The target is a DUF732 domain-containing protein from Geodermatophilus sabuli.

Target sequence: MPIPAPGQTEAEARDEAYLRILAQRPNLSTDATRLFDLADVTCRGFVTGGTGEDVAADLLDRGLSGADASFVAALATYAYCPLFFEDVVYL

Starting nanobody, numbered sequentially along the chain: QVQLVESGGGLVQAGGSLRLSCAASGSTSSIRIMGWYRQAPGKQRDFLAVINRRGDTEYADSVKGRFTISRDNAKNTAYLQMNSLKVEDTAVYYCAAKLRDPRIGHYWGQGTQVTVSS

Modelled complex:
């Protein structure tokens, strides 16, 4: 879990770390709106009853490689819906 | 196989409180997460709260501060304490269970009606 800077909320520090970590992957979009949408797809998928395979398929349908889908699913669940982290499948 | 049976629904006045229970049976040792959802007529099923065996929780923003999920691992039962109820909380409330196997989706109960009158 990232440590907030002075004046920064825990949520803001988490969002910043999420974007910073994903920026290290050359084939992912650098658009923050796009990257947060991937986290929303991931967490909504698990929360609404989807399996790890369902979430992976949704990310692949959004144009991610298998490796990037696995990475995004793991990071998004760790950051935003950690109770579902164990449900991530790795492609 | 896991079966879930909700109870505790009914009619309650706005501002009131209600406690729902969800008893799990069958292969209950495989249950990792229990949760509560609701569905109003003509709407999609809404997430409310989830809890793991250690008691860690996540809540939907719409109910945070008013609803509390808890569980009794020995009884394989989850509870939803609903306070400060509003007419907008009127819905069928569903219990769900997520198993340890990530390839298996949620098990769902049959639901219990909660009606909040003004």
């Amino acid at each position: 879990m990232p440590i907030p800077a002075p004046g920064q909320t825990e949520a803001e520090a988490r969002d910043e770390a999420y974007l910073r970590i994903l920026a290290q992957r050359p084939n992912l979009s650098t658009d923050a709106t796009r990257l947060f949408d991937l986290a929303d797809v991931t967490c909504r998928g698990f929360v609404t009853g989807g399996t790890g395979e369902d979430v992976a398929a949704d990310l692949l349908d959004r144009g991610l490689s298998g490796a990037d889908a696995s990475f995004v699913a793991a990071l998004a669940t760790y950051a935003y819906c950690p109770l579902f982290f164990e449900d991530v499948v790795y492609l | 196989q896991v079966q879930l049976v909700e109870s505790g629904g009914g009619l309650v006045q706005a501002g009131g409180s209600l406690r729902l229970s969800c008893a799990a049976s069958g292969s209950t040792s495989s249950i990792r997460i229990m949760g509560w959802y609701r569905q109003a007529p003509g709407k999609q099923r809404d997430f409310l709260a989830v809890i793991n065996r250690r008691g860690d929780t996540e809540y939907a923003d719409s109910v945070k501060g008013r609803f509390t999920i808890s569980r009794d691992n020995a009884k394989n039962t989850a509870y939803l304490q609903m306070n400060s109820l509003k007419v907008e909380d009127t819905a069928v409330y569903y219990c769900a269970a997520k198993l340890r196997d990530p390839r298996i989706g949620h098990y769902w109960g049959q639901g219990t009606q909660v009606t909040v009158s003004s």

All structures and outcomes described here are predictions from a structural model, plausible but not verified by experiment.

The first mutant combined R32Y and I33V in the binder's CDR1. R32 had formed salt bridges with target E86 and D87 and a hydrogen bond to the backbone of target L83, while I33 had rested against target L83 and F84. Compared with the starting design, the pair produced far looser predicted binding, so the start remained the incumbent. The model could not place this mutant reliably. Losing the charge at 32 and shortening the side chain at 33 could each have contributed.

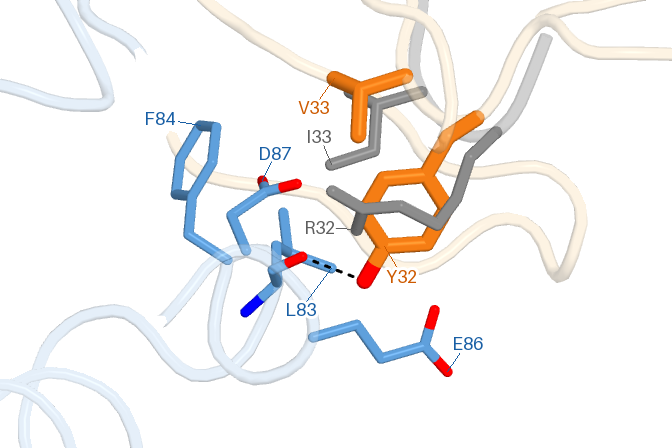
R32Y and I33V beside target L83, F84, E86 and D87, with old side chains in gray, new ones in orange and target residues in blue. Each close-up shows one of several predicted models, with close polar atoms joined by dashes; the text follows the consensus of the predictions, so the two can differ.

Next came P102I in CDR3, where the proline had packed against target D87 and shared a backbone hydrogen bond with target G52. With P102I, the binder was predicted to bind about as before, and the mutation was not kept. Isoleucine still met D87 but lacked the hydrogen bond, which suggests that bond was worth little.

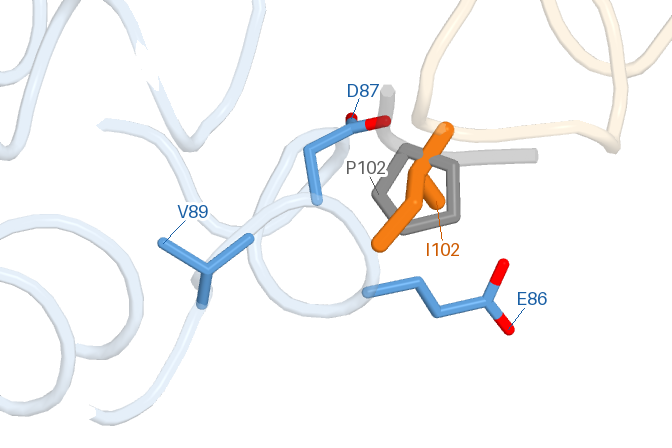
P102I with target E86, D87 and V89.

H106F changed a CDR3 histidine that had lain against target G49. The computed call was better, and this mutant became the incumbent. Phenylalanine kept the G49 contact and also reached target F84, although binder E58 lost its hydrogen bond to the target's L83 backbone. A nonpolar ring probably suited the neighboring F84 better than the more polar histidine had.

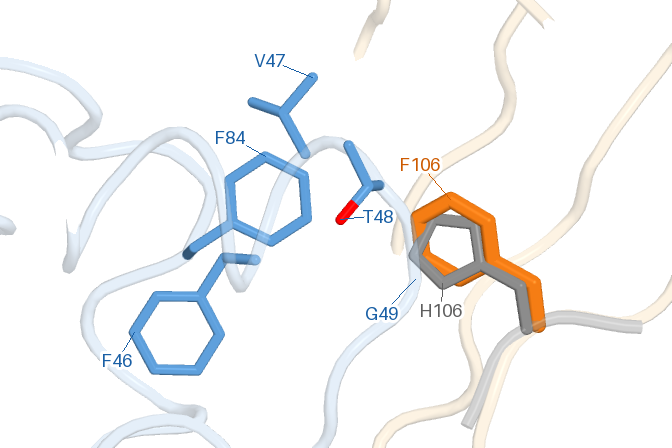
H106F with target F46, V47, T48, G49 and F84.

On that background, K98Y and P102K were tried together in CDR3. K98 had formed a salt bridge with target D87, and P102 had packed against the same aspartate. The pair probably left the binder holding the target far less tightly, and it was dropped. No dependable binding geometry emerged. The lysine at 102 apparently could not stand in for the one removed from 98, though neither mutation was tested alone.

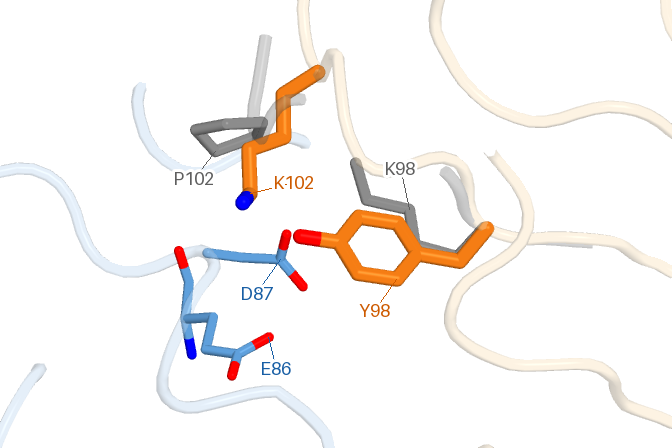
P102K and K98Y, laid onto the earlier design's pose, with target E86 and D87.

Another mutant paired V50F in CDR2 with L99R in CDR3. V50 had sat against target L83 and F84, whereas L99 had only grazed target D87. Relative to the incumbent, these mutations gave looser modelled binding and were not retained. F50 contacted target V47 and F84 but no longer L83, R99 stayed marginal, and binder P102 picked up target V89. The ring may have fitted poorly where valine had sat, but an effect of R99 could not be excluded.

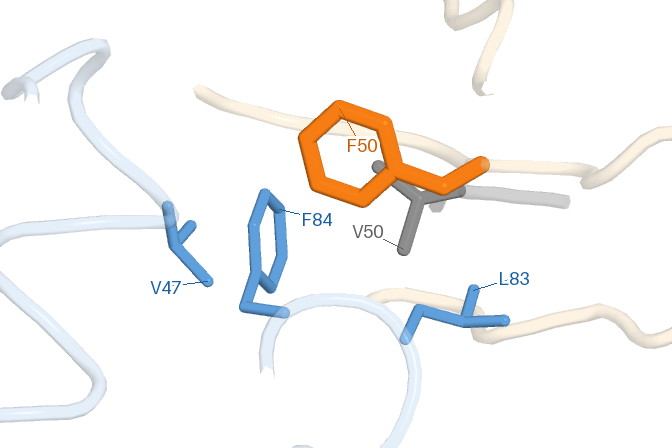
V50F with target V47, L83 and F84.

R32N and P102R replaced the binder arginine that engaged target L83, E86 and D87, and the proline beside D87. With both, the binder was expected to bind far less avidly, so the incumbent stayed. N32 merely brushed E86, while R102 packed against D87 and hydrogen-bonded to the backbone of target V88. That new bond seemingly fell well short of replacing the lost CDR1 interactions.

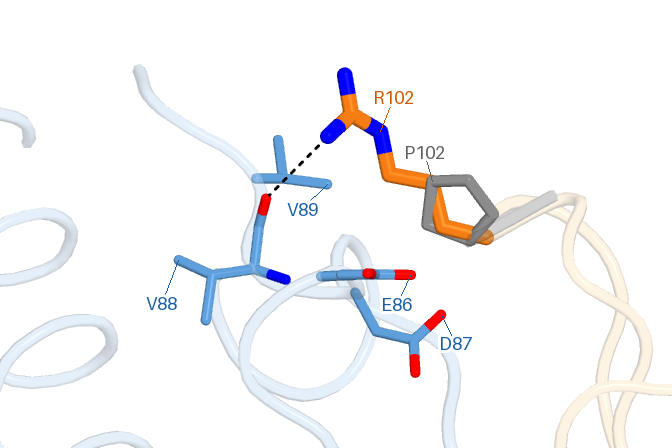
P102R with target E86, D87, V88 and V89.

P102G and I104G both fell in CDR3, where P102 had leaned on target D87 and I104 had just reached target T51. The predicted verdict was worse, and neither was carried forward. Both glycines made only glancing contact, although binder K98 gained packing against D87. Lost side-chain contact could explain this, as could a more flexible loop, which costs more entropy to order on binding.

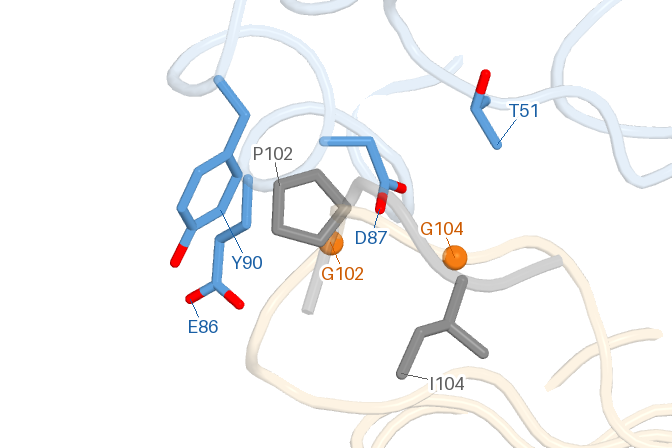
P102G and I104G with target T51, E86, D87 and Y90.

R32K was then combined with F106L. In the incumbent, R32 had held target L83, E86 and D87, and F106 had covered target G49 and F84. By the model's estimate, these mutations left the binder attached far less tightly, and they were discarded. The placement was too uncertain to read contacts from. Both swaps preserved general character, positive or hydrophobic, so side-chain shape probably mattered as well.

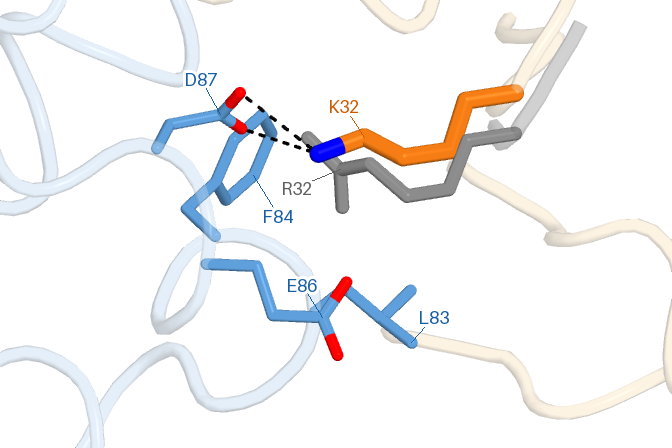
R32K with target L83, F84, E86 and D87.

R32K was also tried alone, changing only the arginine that spanned the target's L83 backbone, E86 and D87. Against the incumbent, it produced looser predicted binding and was not kept. Lysine preserved the salt bridge to D87 but lost E86 and the backbone hydrogen bond. Its single amino group presumably could not serve several partners as arginine's broad guanidinium group did. The drop was smaller than in the double mutant, implying that F106L had added damage there.

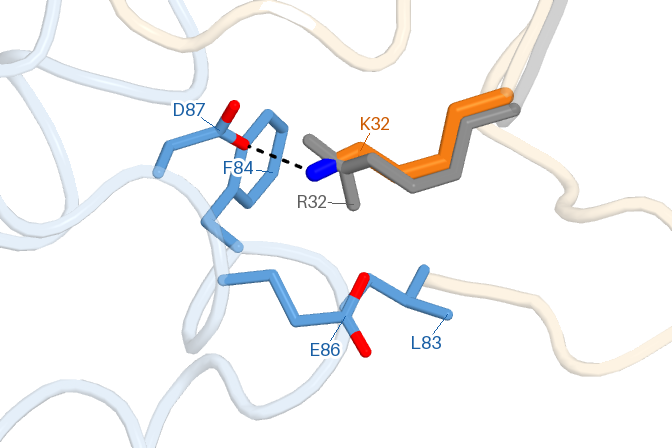
R32K shown against target L83, F84, E86 and D87.

R32N on its own put a short, neutral amide in place of the same arginine, the partner of target L83, E86 and D87. With this mutation, the modelled binder bound far less avidly, and the incumbent stood. N32 had only a faint contact with E86, probably lacking both the reach and the charge for this acidic patch. R32N was thus enough to cause a large loss without P102R.

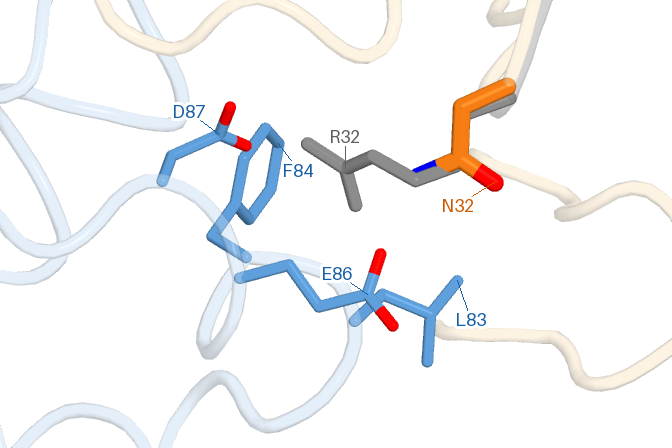
R32N with target L83, F84, E86 and D87.

The next mutant carried E58Q in CDR2 and K98F in CDR3. E58 had only skimmed target Y80 in the incumbent, while K98 had paired with target D87. The computed call was far worse, and the mutant was set aside. The model found no convincing way to seat it. Both mutants that replaced K98 with an aromatic residue had now fared badly, which pointed toward the salt bridge, although each included a second mutation.

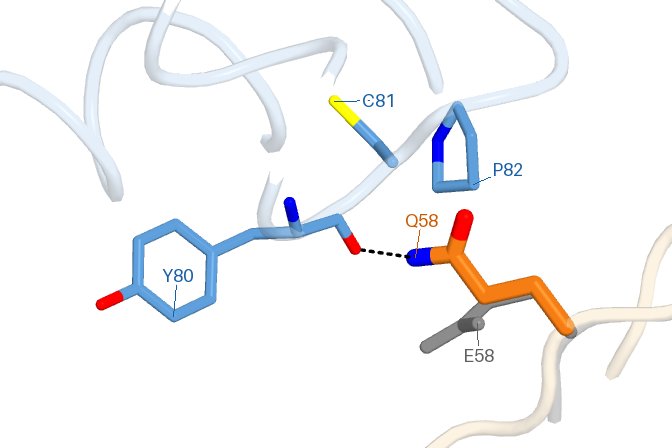
E58Q with target Y80, C81 and P82.

E58L and P102I changed the binder glutamate at the edge of target Y80 and the proline against target D87. Together they were predicted to leave the binder holding on more tightly, and they joined H106F in the incumbent. L58 lightly touched target V47, Y80 and C81, I102 packed against D87, and binder D56 gained contact with target L83. Leucine may have suited those largely nonpolar neighbors better than a charged glutamate. P102I had been neutral earlier, which hints at E58L as the cause, but that comparison predated H106F.

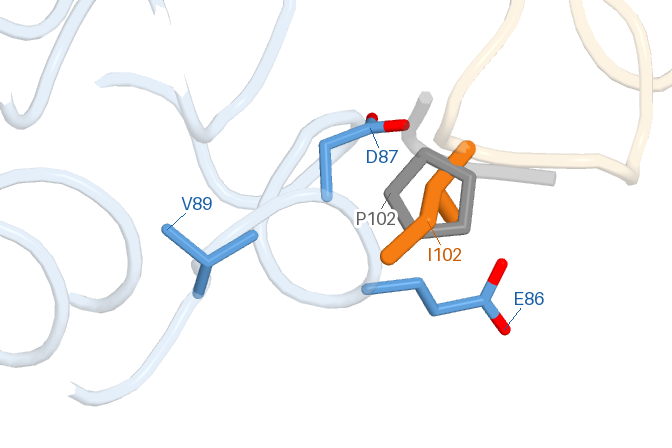
P102I beside target E86, D87 and V89.

From this new incumbent came R32H with I51V. R32 had still engaged target L83, E86 and D87, while I51 in CDR2 had scarcely reached L83. The combination produced far looser computed binding and was rejected. H32 only grazed the arginine's former partners, V51 remained peripheral, and binder F106 lost its packing on target F84. Histidine, shorter and mostly uncharged at neutral pH, was the likelier cause, though it was not isolated.

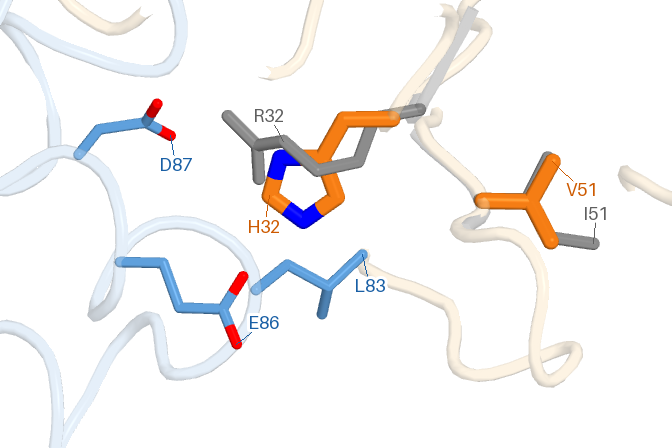
R32H and I51V with target L83, E86 and D87.

L58A and I102W altered the binder leucine lying loosely by target V47, Y80 and C81, and the isoleucine on target D87. With these, the binder was expected to bind far less avidly, and the incumbent was unchanged. W102 spread across target E53, D87 and V89, and A58 brushed target L83, but binder V50 lost target F84 and binder D56 lost L83. Either the bulky tryptophan or the trimmed residue at 58 may have shifted the binder away from the hydrophobic patch.

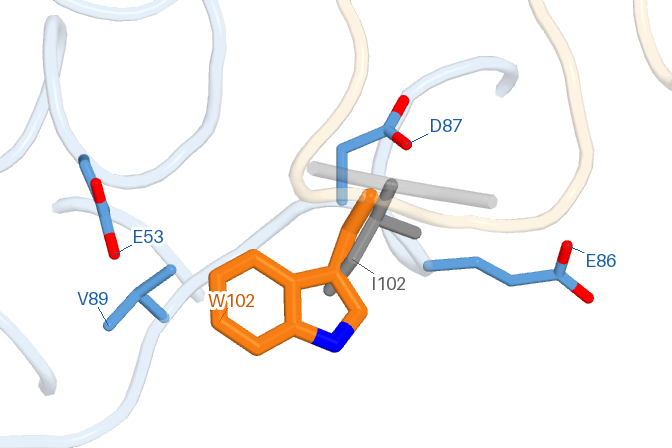
I102W with target E53, E86, D87 and V89.

I33R was paired with L58I. Binder I33 had packed against target L83 and F84, and L58 had made light contact with target V47, Y80 and C81. The model's call was far worse, so neither mutation was adopted. There was no trustworthy arrangement to inspect. A long, charged side chain facing hydrophobic residues seemed a more likely problem than exchanging leucine for its isomer, but the two effects could not be separated.

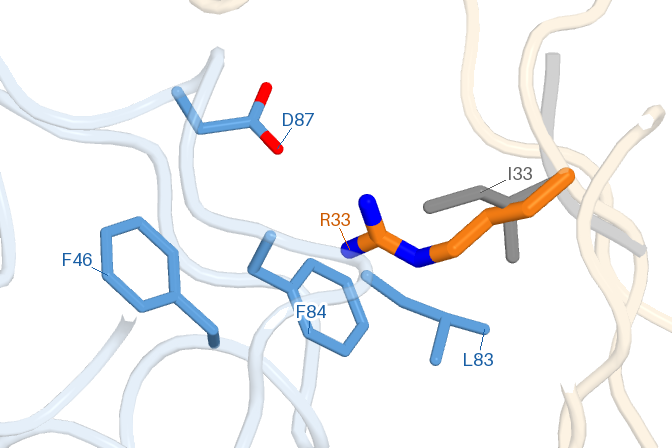
I33R, laid onto the earlier design's pose, with target F46, L83, F84 and D87.

R32T placed threonine where the binder's arginine had bonded to target E86, D87 and the L83 backbone. In the prediction, it left the binder gripping far less tightly and was dropped. T32 made no consistent contact with the target. Binder K98 gained packing on D87, but F106 came away from target F84, suggesting that R32 also helped position the rest of the interface.

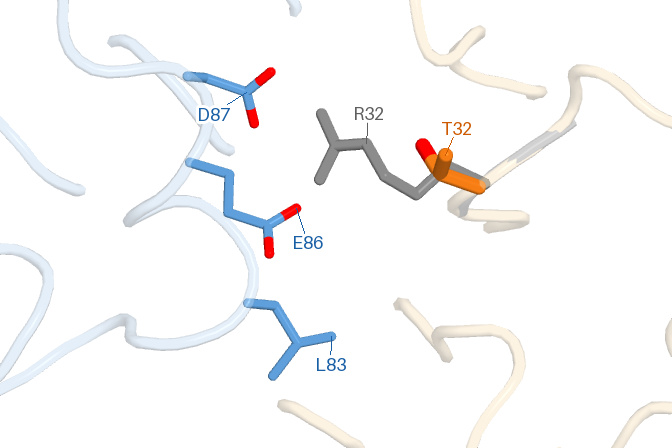
R32T with target L83, E86 and D87.

I33G and L58V replaced the CDR1 side chain resting on target L83 and F84, and the CDR2 leucine near target V47, Y80 and C81. Compared with the incumbent, they gave far looser predicted binding and were not kept. The model did not settle on a bound geometry. Glycine would have removed the hydrophobic cover at 33 and could have loosened CDR1, although L58V may have shared the blame.

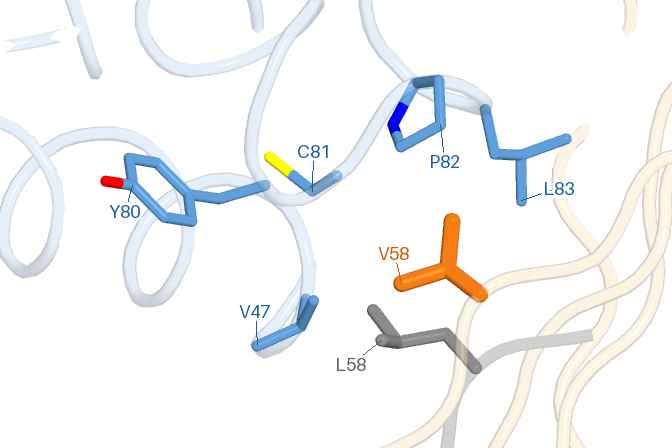
L58V with target V47, Y80, C81, P82 and L83.

N52P changed a CDR2 asparagine that had packed against target L83. With it, the binder was modelled as binding less avidly, and the incumbent held. Proline still contacted L83, but binder V50 lost target F84 and binder D56 lost L83. Proline restricts the backbone and has no amide hydrogen, so it may have reshaped the loop at its neighbors' expense.

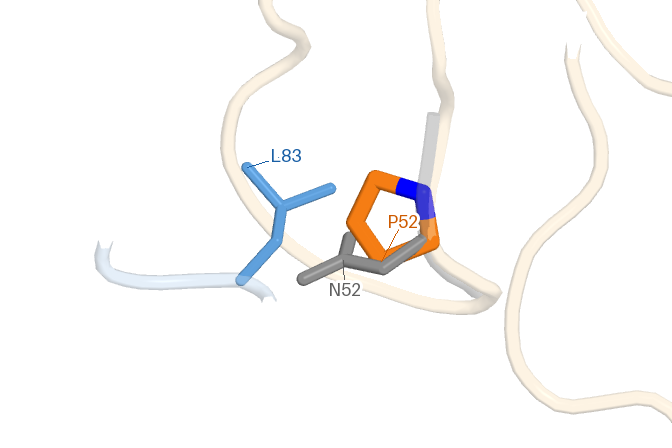
N52P with target L83.

R32L and N52V replaced two binder residues that had met target L83, with R32 also pairing with target E86 and D87. The computed verdict was far worse, and the mutant was discarded. It could not be positioned with any certainty. Leucine cannot form salt bridges, so the result fitted the other replacements of R32, while the effect of N52V remained unknown.

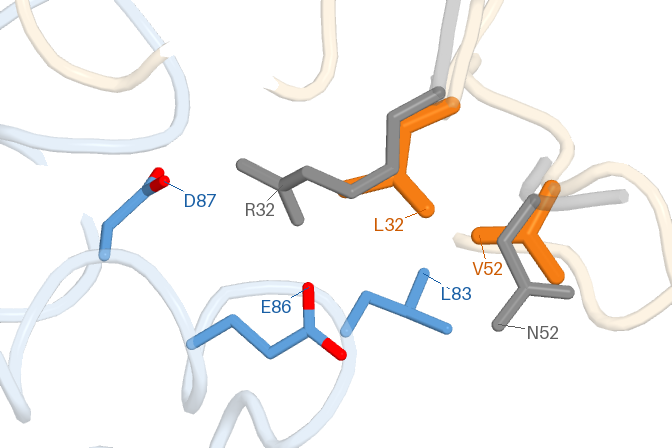
R32L and N52V with target L83, E86 and D87.

The best design overall carried E58L, P102I and H106F. It was predicted to bind far better than the starting nanobody, with moderate confidence in the modelled interface.

Final sequence: QVQLVESGGGLVQAGGSLRLSCAASGSTSSIRIMGWYRQAPGKQRDFLAVINRRGDTLYADSVKGRFTISRDNAKNTAYLQMNSLKVEDTAVYYCAAKLRDIRIGFYWGQGTQVTVSS

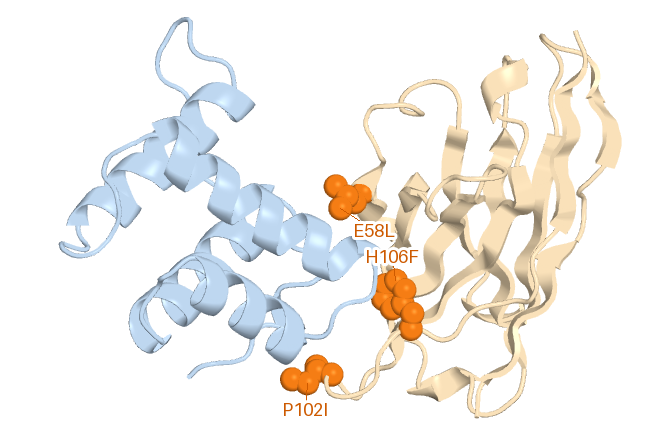
The whole final complex, with the target in pale blue, the binder in pale orange and the side chains that differ from the start as orange spheres.

For this target, the predictions favored a binder that met acidic E86 and D87 with well-placed positive charges and covered neighboring L83 and F84 with nonpolar side chains. The clearest preference was for arginine at binder position 32, where even lysine fell short. Lysine at 98 also appeared important, though that evidence came only from double mutants.

On the hydrophobic side, the favored binder had isoleucine at 33, a compact valine at 50 and phenylalanine at 106, with N52 and D56 adding contact to target L83. Framework residues Y37 and F47 engaged target V47 but were never varied. Leucine at binder position 58 and isoleucine at 102 were favored as a pair.

The predictions argued against replacing the binder's R32 or putting proline at 52. Less directly, they disfavored charge or glycine at 33, aromatic residues at 50 or 98, and paired glycines in CDR3. New contacts from a large residue at 102 did not make up for losses around the target's L83, F84, E86 and D87.